Interviewer: The target is a FeoA family protein from Actinomycetes: MTRVTPTAAPAGLLSAPPDGRTAPLAEFPPGSVVLVTGTAADAPAAVVRRLEDLGFTAGSQVEVVRRAPLRDPTIYRVRDYDVCLRRAQAAYLLARELDG

The starting minibinder is: SNYERLKEKYRGEFEGISEEELERKLRELAEIVEDAQDELAGKIVRRPEEVIERIMRKFERKYSRENLALAYRYLANFLMQ

This is the structural model for those sequences.
Amino acid sequence: MTRVTPTAAPAGLLSAPPDGRTAPLAEFPPGSVVLVTGTAADAPAAVVRRLEDLGFTAGSQVEVVRRAPLRDPTIYRVRDYDVCLRRAQAAYLLARELDG
Amino acid sequence: SNYERLKEKYRGEFEGISEEELERKLRELAEIVEDAQDELAGKIVRRPEEVIERIMRKFERKYSRENLALAYRYLANFLMQ
């Protein structure tokens, strides 16, 4: 039927983000404004659900507000409020920087 | 590490004590900061002072007053800037 083996597209996952500067949210420094593009392929479903409930959904704008003096956790602004996430939590979110 | 960074930041707060006592105090401070960070993880922060006060009340019988005061200053610096 198909002459070419279909390339598997991630169904409902953004584990293979588009070309560019997509990286885990945890890697962006304070002052960054980013767009959430998806979640890491290894993110547990319960963690993804919790992060999405907090407002971290694909297409959401997030500001990296401030990092604790001891480098963890970090304050993120999403929607109209601040959320404190540990690095391990933020690492499950994929994001790209919004150009100026 | 939290211990090493706290030692660098707070060594001047503990004058006139032995190295052994200094290490004990700094390890407790690191423990308080770690416990406080666990309390903050995954939480919405609307009124930072109230959040800090609630955390301090939770810890007040577990840790020394001196280190809780330092931890309060740490959290205020982080949450209220």

Designer: Every structure and binding outcome here is predicted from models of the complex, not measured.

Interviewer: The first step edits the binder with L6Q+L40E. What happens?

Designer: Predicted affinity is much lower, with no reliable pose. Originally, L6 in helix 1 rests against target L70, and L40 in helix 2 against target C84. Polar replacements probably suit these greasy contacts poorly.

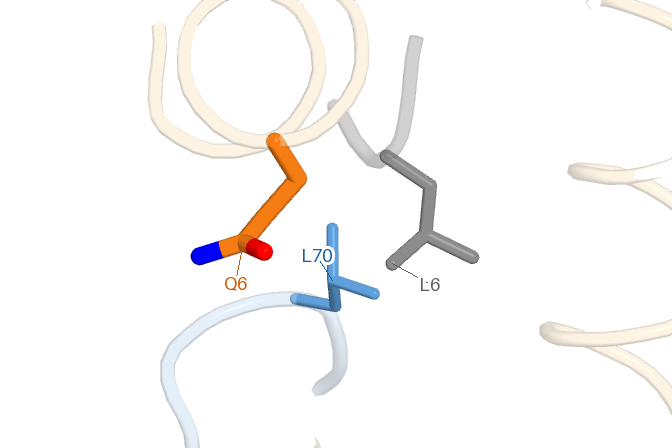
L6Q beside target L70, with the old side chain gray, the new one orange and target residues blue. In every panel, a dashed line is a polar contact in that particular model; the description keeps to bonds found in a majority of the models.

Interviewer: And N2I+V45H?

Designer: Predicted affinity falls sharply, and the binder's placement is uncertain. N2, in helix 1, originally touches target L70, while loop residue V45 pairs its backbone with target D82. Those contacts don't reveal which edit matters.

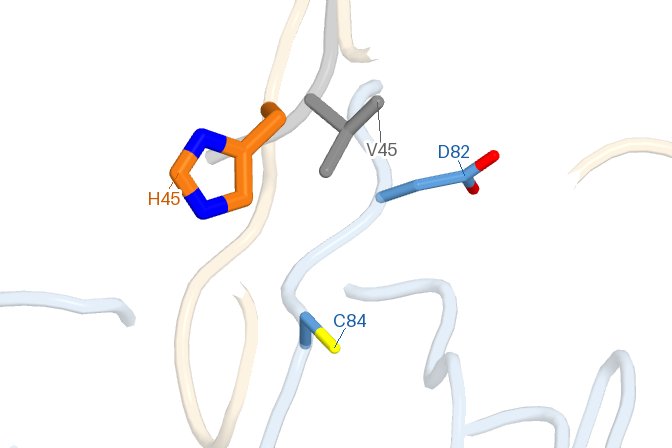
V45H laid onto the earlier pose, near target D82 and C84.

Interviewer: What about V45T+F78W?

Designer: Again, much lower predicted affinity and no dependable pose. F78, in helix 4, nestles among target R67, A68, P69, P73, T74, I75 and C84. Tryptophan may be too bulky there, though threonine also makes position 45 more polar.

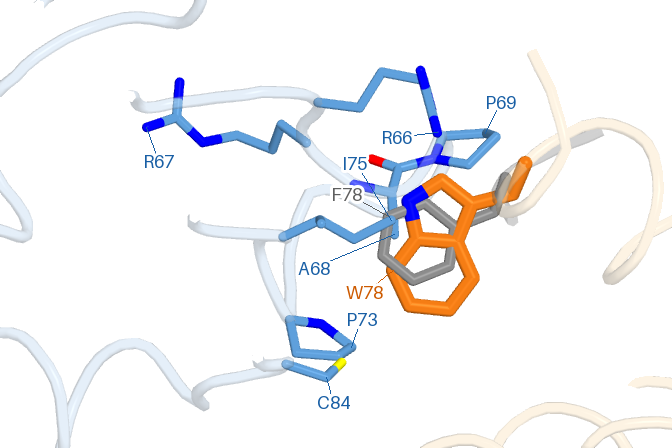
F78W amid target A68, P69, P73, I75 and C84.

Interviewer: L6I+F78H?

Designer: Predicted affinity drops steeply, leaving the pose unresolved. Histidine offers a smaller, more polar ring to a largely nonpolar pocket, and isoleucine reshapes the side chain facing target L70. Either could contribute.

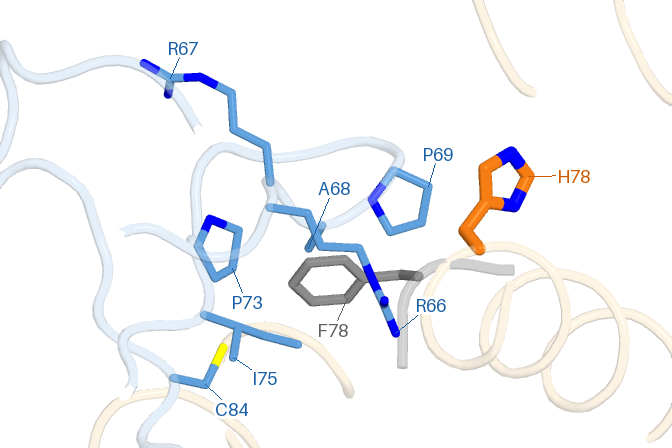
F78H with target A68, P69, P73, I75 and C84.

Interviewer: How does A41S+F78V fare?

Designer: Its predicted affinity is far lower. Loop residue S41 touches target R86 as alanine did. V78 keeps the backbone hydrogen bond to target R66, but of the pocket residues it reaches only A68, suggesting valine leaves the space underfilled. Binder Q37 also loses target P73.

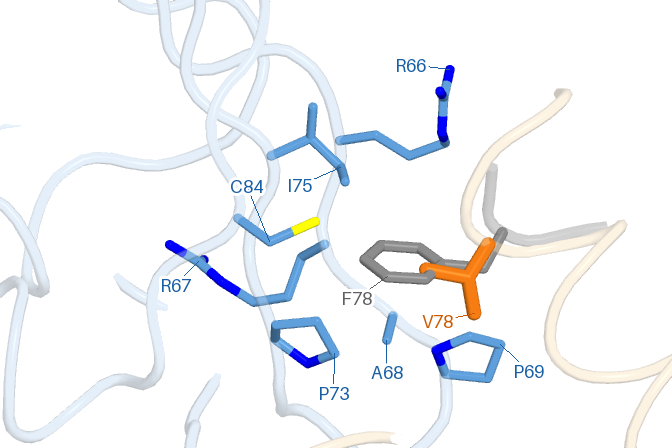
F78V near target R66, A68, P73 and I75.

Interviewer: Next, Q37M+Y74W?

Designer: Predicted affinity is lower. In helix 4, W74 adds target A68 to tyrosine's contacts with P69 and L70. In helix 2, M37 still touches target P73 but loses glutamine's hydrogen bond to the target D72 backbone, which may outweigh the extra packing.

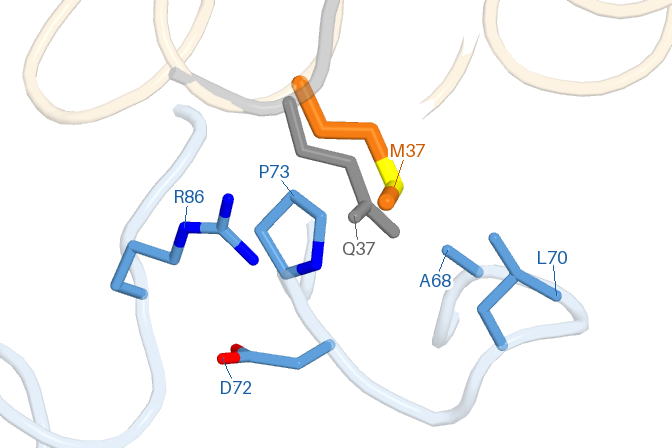
Q37M near target D72, P73 and R86.

Interviewer: And L79F+M80E?

Designer: They give much lower predicted affinity. F79, in helix 4, keeps target I75 and adds C84, but loses a backbone hydrogen bond to R66. Loop position 80 only grazes target R66 either way. Binder R46 gains a salt bridge to target D80, while binder R5 and Q37 lose their L70 contact and D72 bond, so the binder may have shifted.

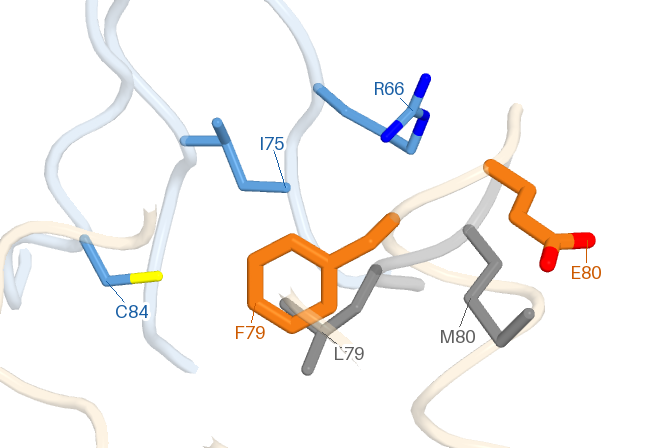
L79F+M80E beside target R66, I75 and C84.

Interviewer: What does L6I+L40G do?

Designer: Predicted affinity is far lower, without a trustworthy pose. Glycine removes the side chain covering target C84 and could loosen helix 2, but its effect can't be separated from the change facing target L70.

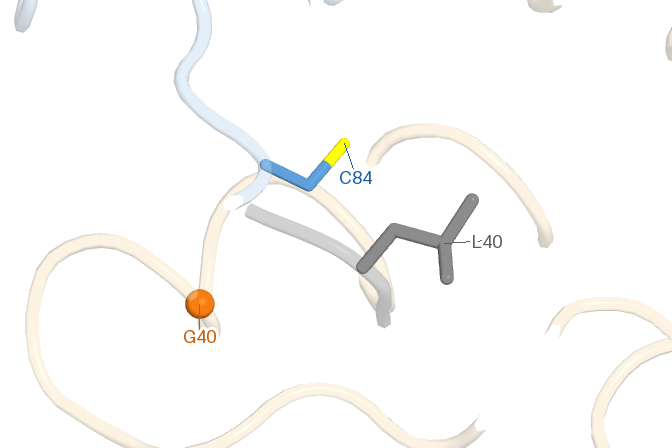
L40G overlaid on the earlier pose, beside target C84.

Interviewer: R46L+L79H?

Designer: Predicted affinity plunges, and no convincing complex emerges. In the template, still the starting design, loop residue R46 lies against target Y81, and L79 against target I75. Shortening one and making the other polar might disturb both contacts.

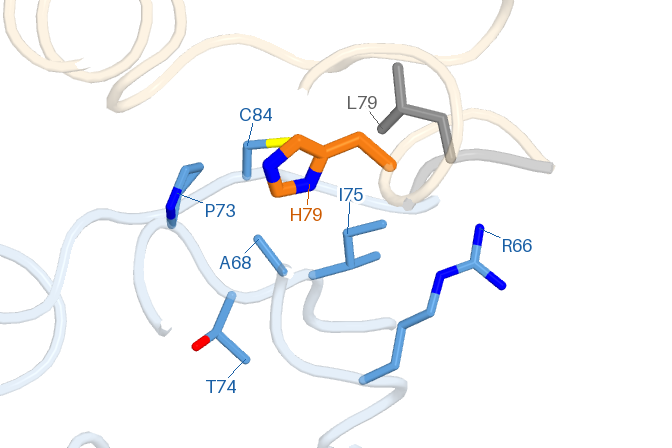
L79H near target R66, I75 and C84.

Interviewer: How about D38E+Q81W?

Designer: Predicted affinity is higher, so this becomes the template. E38, in helix 2, preserves the salt bridge to target R86 with a longer side chain. At the binder's tail, W81 still leans on target R66 and adds a backbone hydrogen bond to it. Longer reach or a broad ring against arginine could each help.

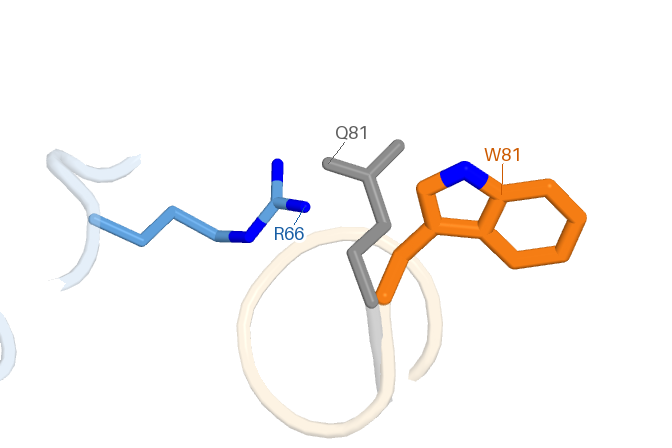
Q81W next to target R66.

Interviewer: On that template, Q37M+V45I?

Designer: Much lower predicted affinity. I45 retains the backbone pairing with target D82, while M37 again keeps P73 but gives up the D72 hydrogen bond. Methionine's side chain cannot donate one, which makes it the likelier cause.

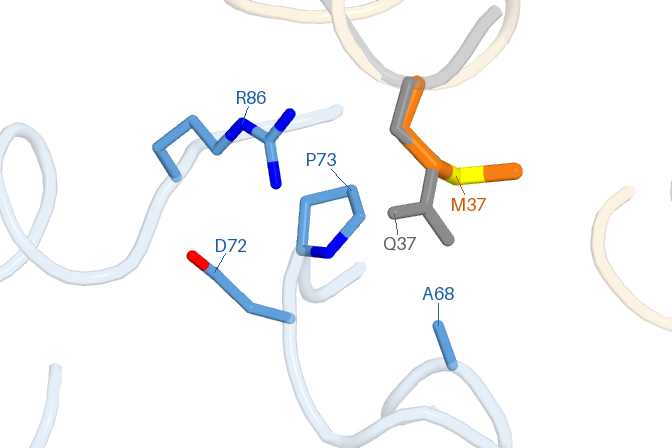
Q37M with target A68, D72, P73 and R86.

Interviewer: And V45I+Y74W?

Designer: Predicted affinity is higher, and both edits carry forward. I45 keeps its D82 pairing and now reaches target C84. W74 adds target A68 and P73, and its hydrogen bond goes to the backbone of P69 instead of L70. Binder V33 gains target L70, and Q37 bonds to target R86, although N2 and L79 lose packing. Both edits fared poorly alongside Q37M, which further implicates methionine.

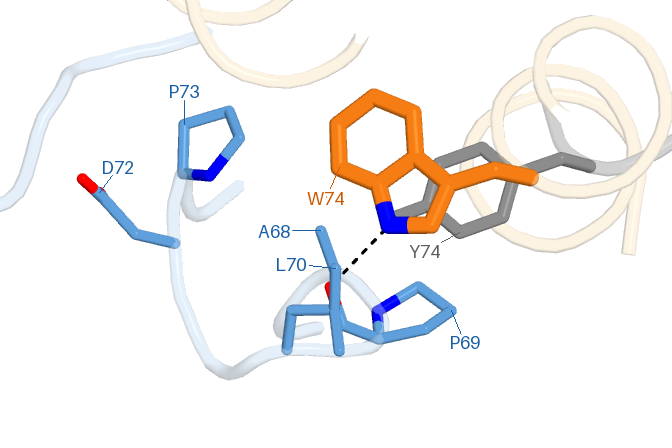
Y74W against target A68, P69, L70 and P73.

Interviewer: What about N2H+L6D?

Designer: Predicted affinity is sharply lower. H2 picks up target R71, but D6 has no stable contact where leucine met target L70, and binder R5 loses both L70 and R71. A carboxylate probably fits badly beside that nonpolar side chain.

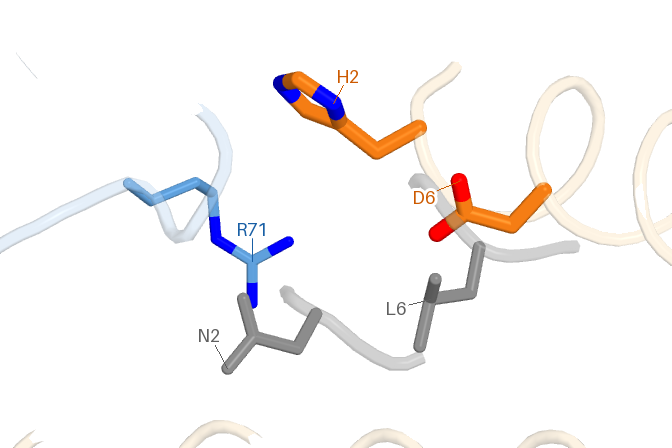
N2H+L6D near target R71, with the old binder laid onto the new pose.

Interviewer: R5K+N77R?

Designer: Predicted affinity is essentially unchanged, so the template stays. K5, in helix 1, keeps target L70 and bonds to its backbone, while leaving the like-charged R71. R77, in helix 4, retains the backbone bond to target R66 and adds P69. Binder V33 loses L70, so gains and losses may cancel.

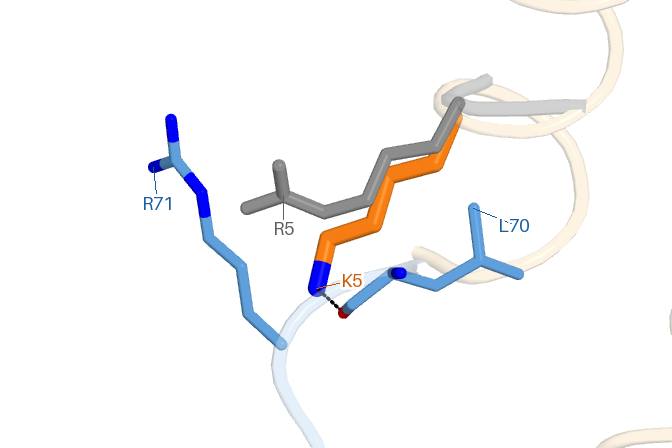
R5K beside target L70 and R71.

Interviewer: And F78W+L79I?

Designer: The pair has far lower predicted affinity. I79 gains closer contact with target I75 and a backbone bond to R66, but W78 loses target R67, T74 and C84. Binder L6 also leaves L70. The larger ring seems to seat less fully than phenylalanine.

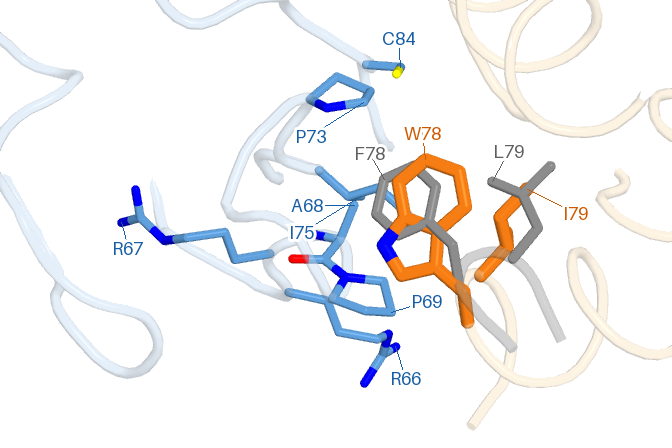
F78W+L79I among target R66, R67, P73, I75 and C84.

Interviewer: What follows from I44F+F78Y?

Designer: A large drop in predicted affinity. F44, in the binder's strand, adds target V83 to L54 and Y81. Y78 gains target P69 and a hydrogen bond to the P73 backbone, but loses T74 and C84, while binder W74 loses its P69 bond. The hydroxyl may displace the ring, though F44 could also crowd its site.

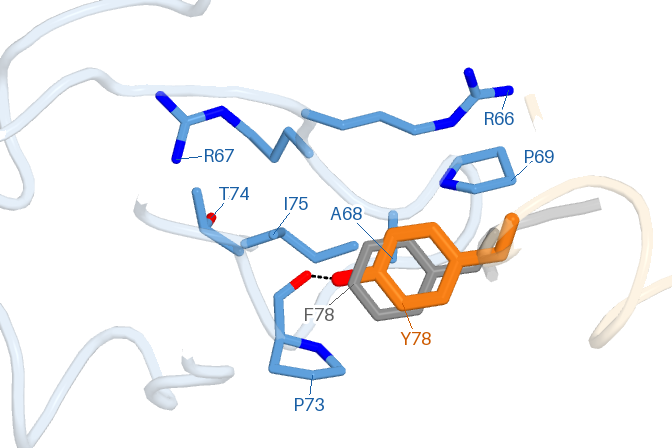
F78Y with target P69, P73, T74 and I75.

Interviewer: And L6V+N77E?

Designer: Predicted affinity is higher, making this the template. The smaller V6 only brushes target L70, but binder K9 now rests against it. E77 keeps the backbone bond to target R66 and adds P69. Arginine made those same contacts without an overall gain, so contacts alone don't explain the result.

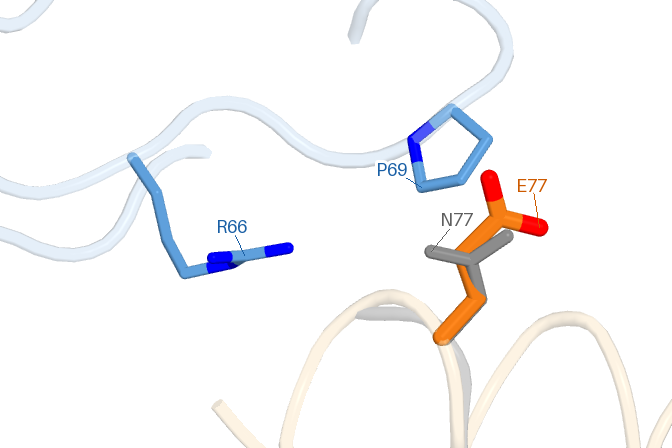
N77E beside target R66 and P69.

Interviewer: Which design comes out best overall?

Designer: That one, carrying L6V+D38E+V45I+Y74W+N77E+Q81W. Its predicted affinity is much higher than the start's, and its interface is modeled with confidence: SNYERVKEKYRGEFEGISEEELERKLRELAEIVEDAQEELAGKIIRRPEEVIERIMRKFERKYSRENLALAYRWLAEFLMW

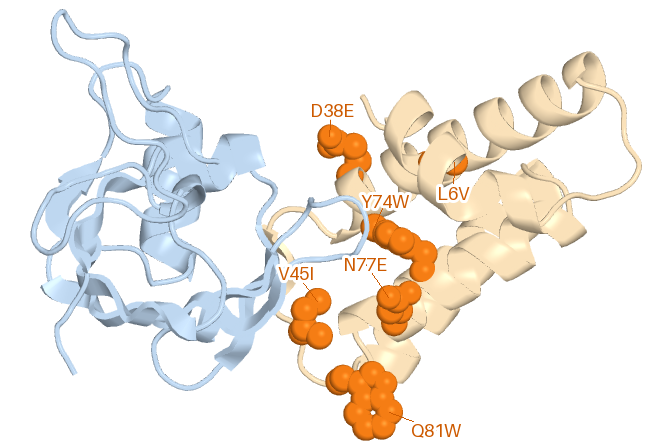
The final complex, with the target pale blue, the binder pale orange and changed side chains as orange spheres.

Interviewer: What does this target want from a binder?

Designer: The predictions favor backbone pairing from binder positions 42, 43 and 45 to target C84 and D82, supported by nonpolar L40, I44 and I45. They favor phenylalanine at binder 78, filling the pocket around target A68, P73, I75 and C84, with W74 against the P69 to P73 loop. Binder Q37 supplies a hydrogen bond to the target D72 backbone, and acidic residues at binder 34 and 38 meet target R86. Binder R5, K9 and V33 cover target L70.

They disfavor methionine at binder 37, polar residues at 6, glutamate or glycine at 40, and every tested replacement of F78 or L79. Since all edits came in pairs, these preferences are inferences, best supported for keeping F78 and Q37.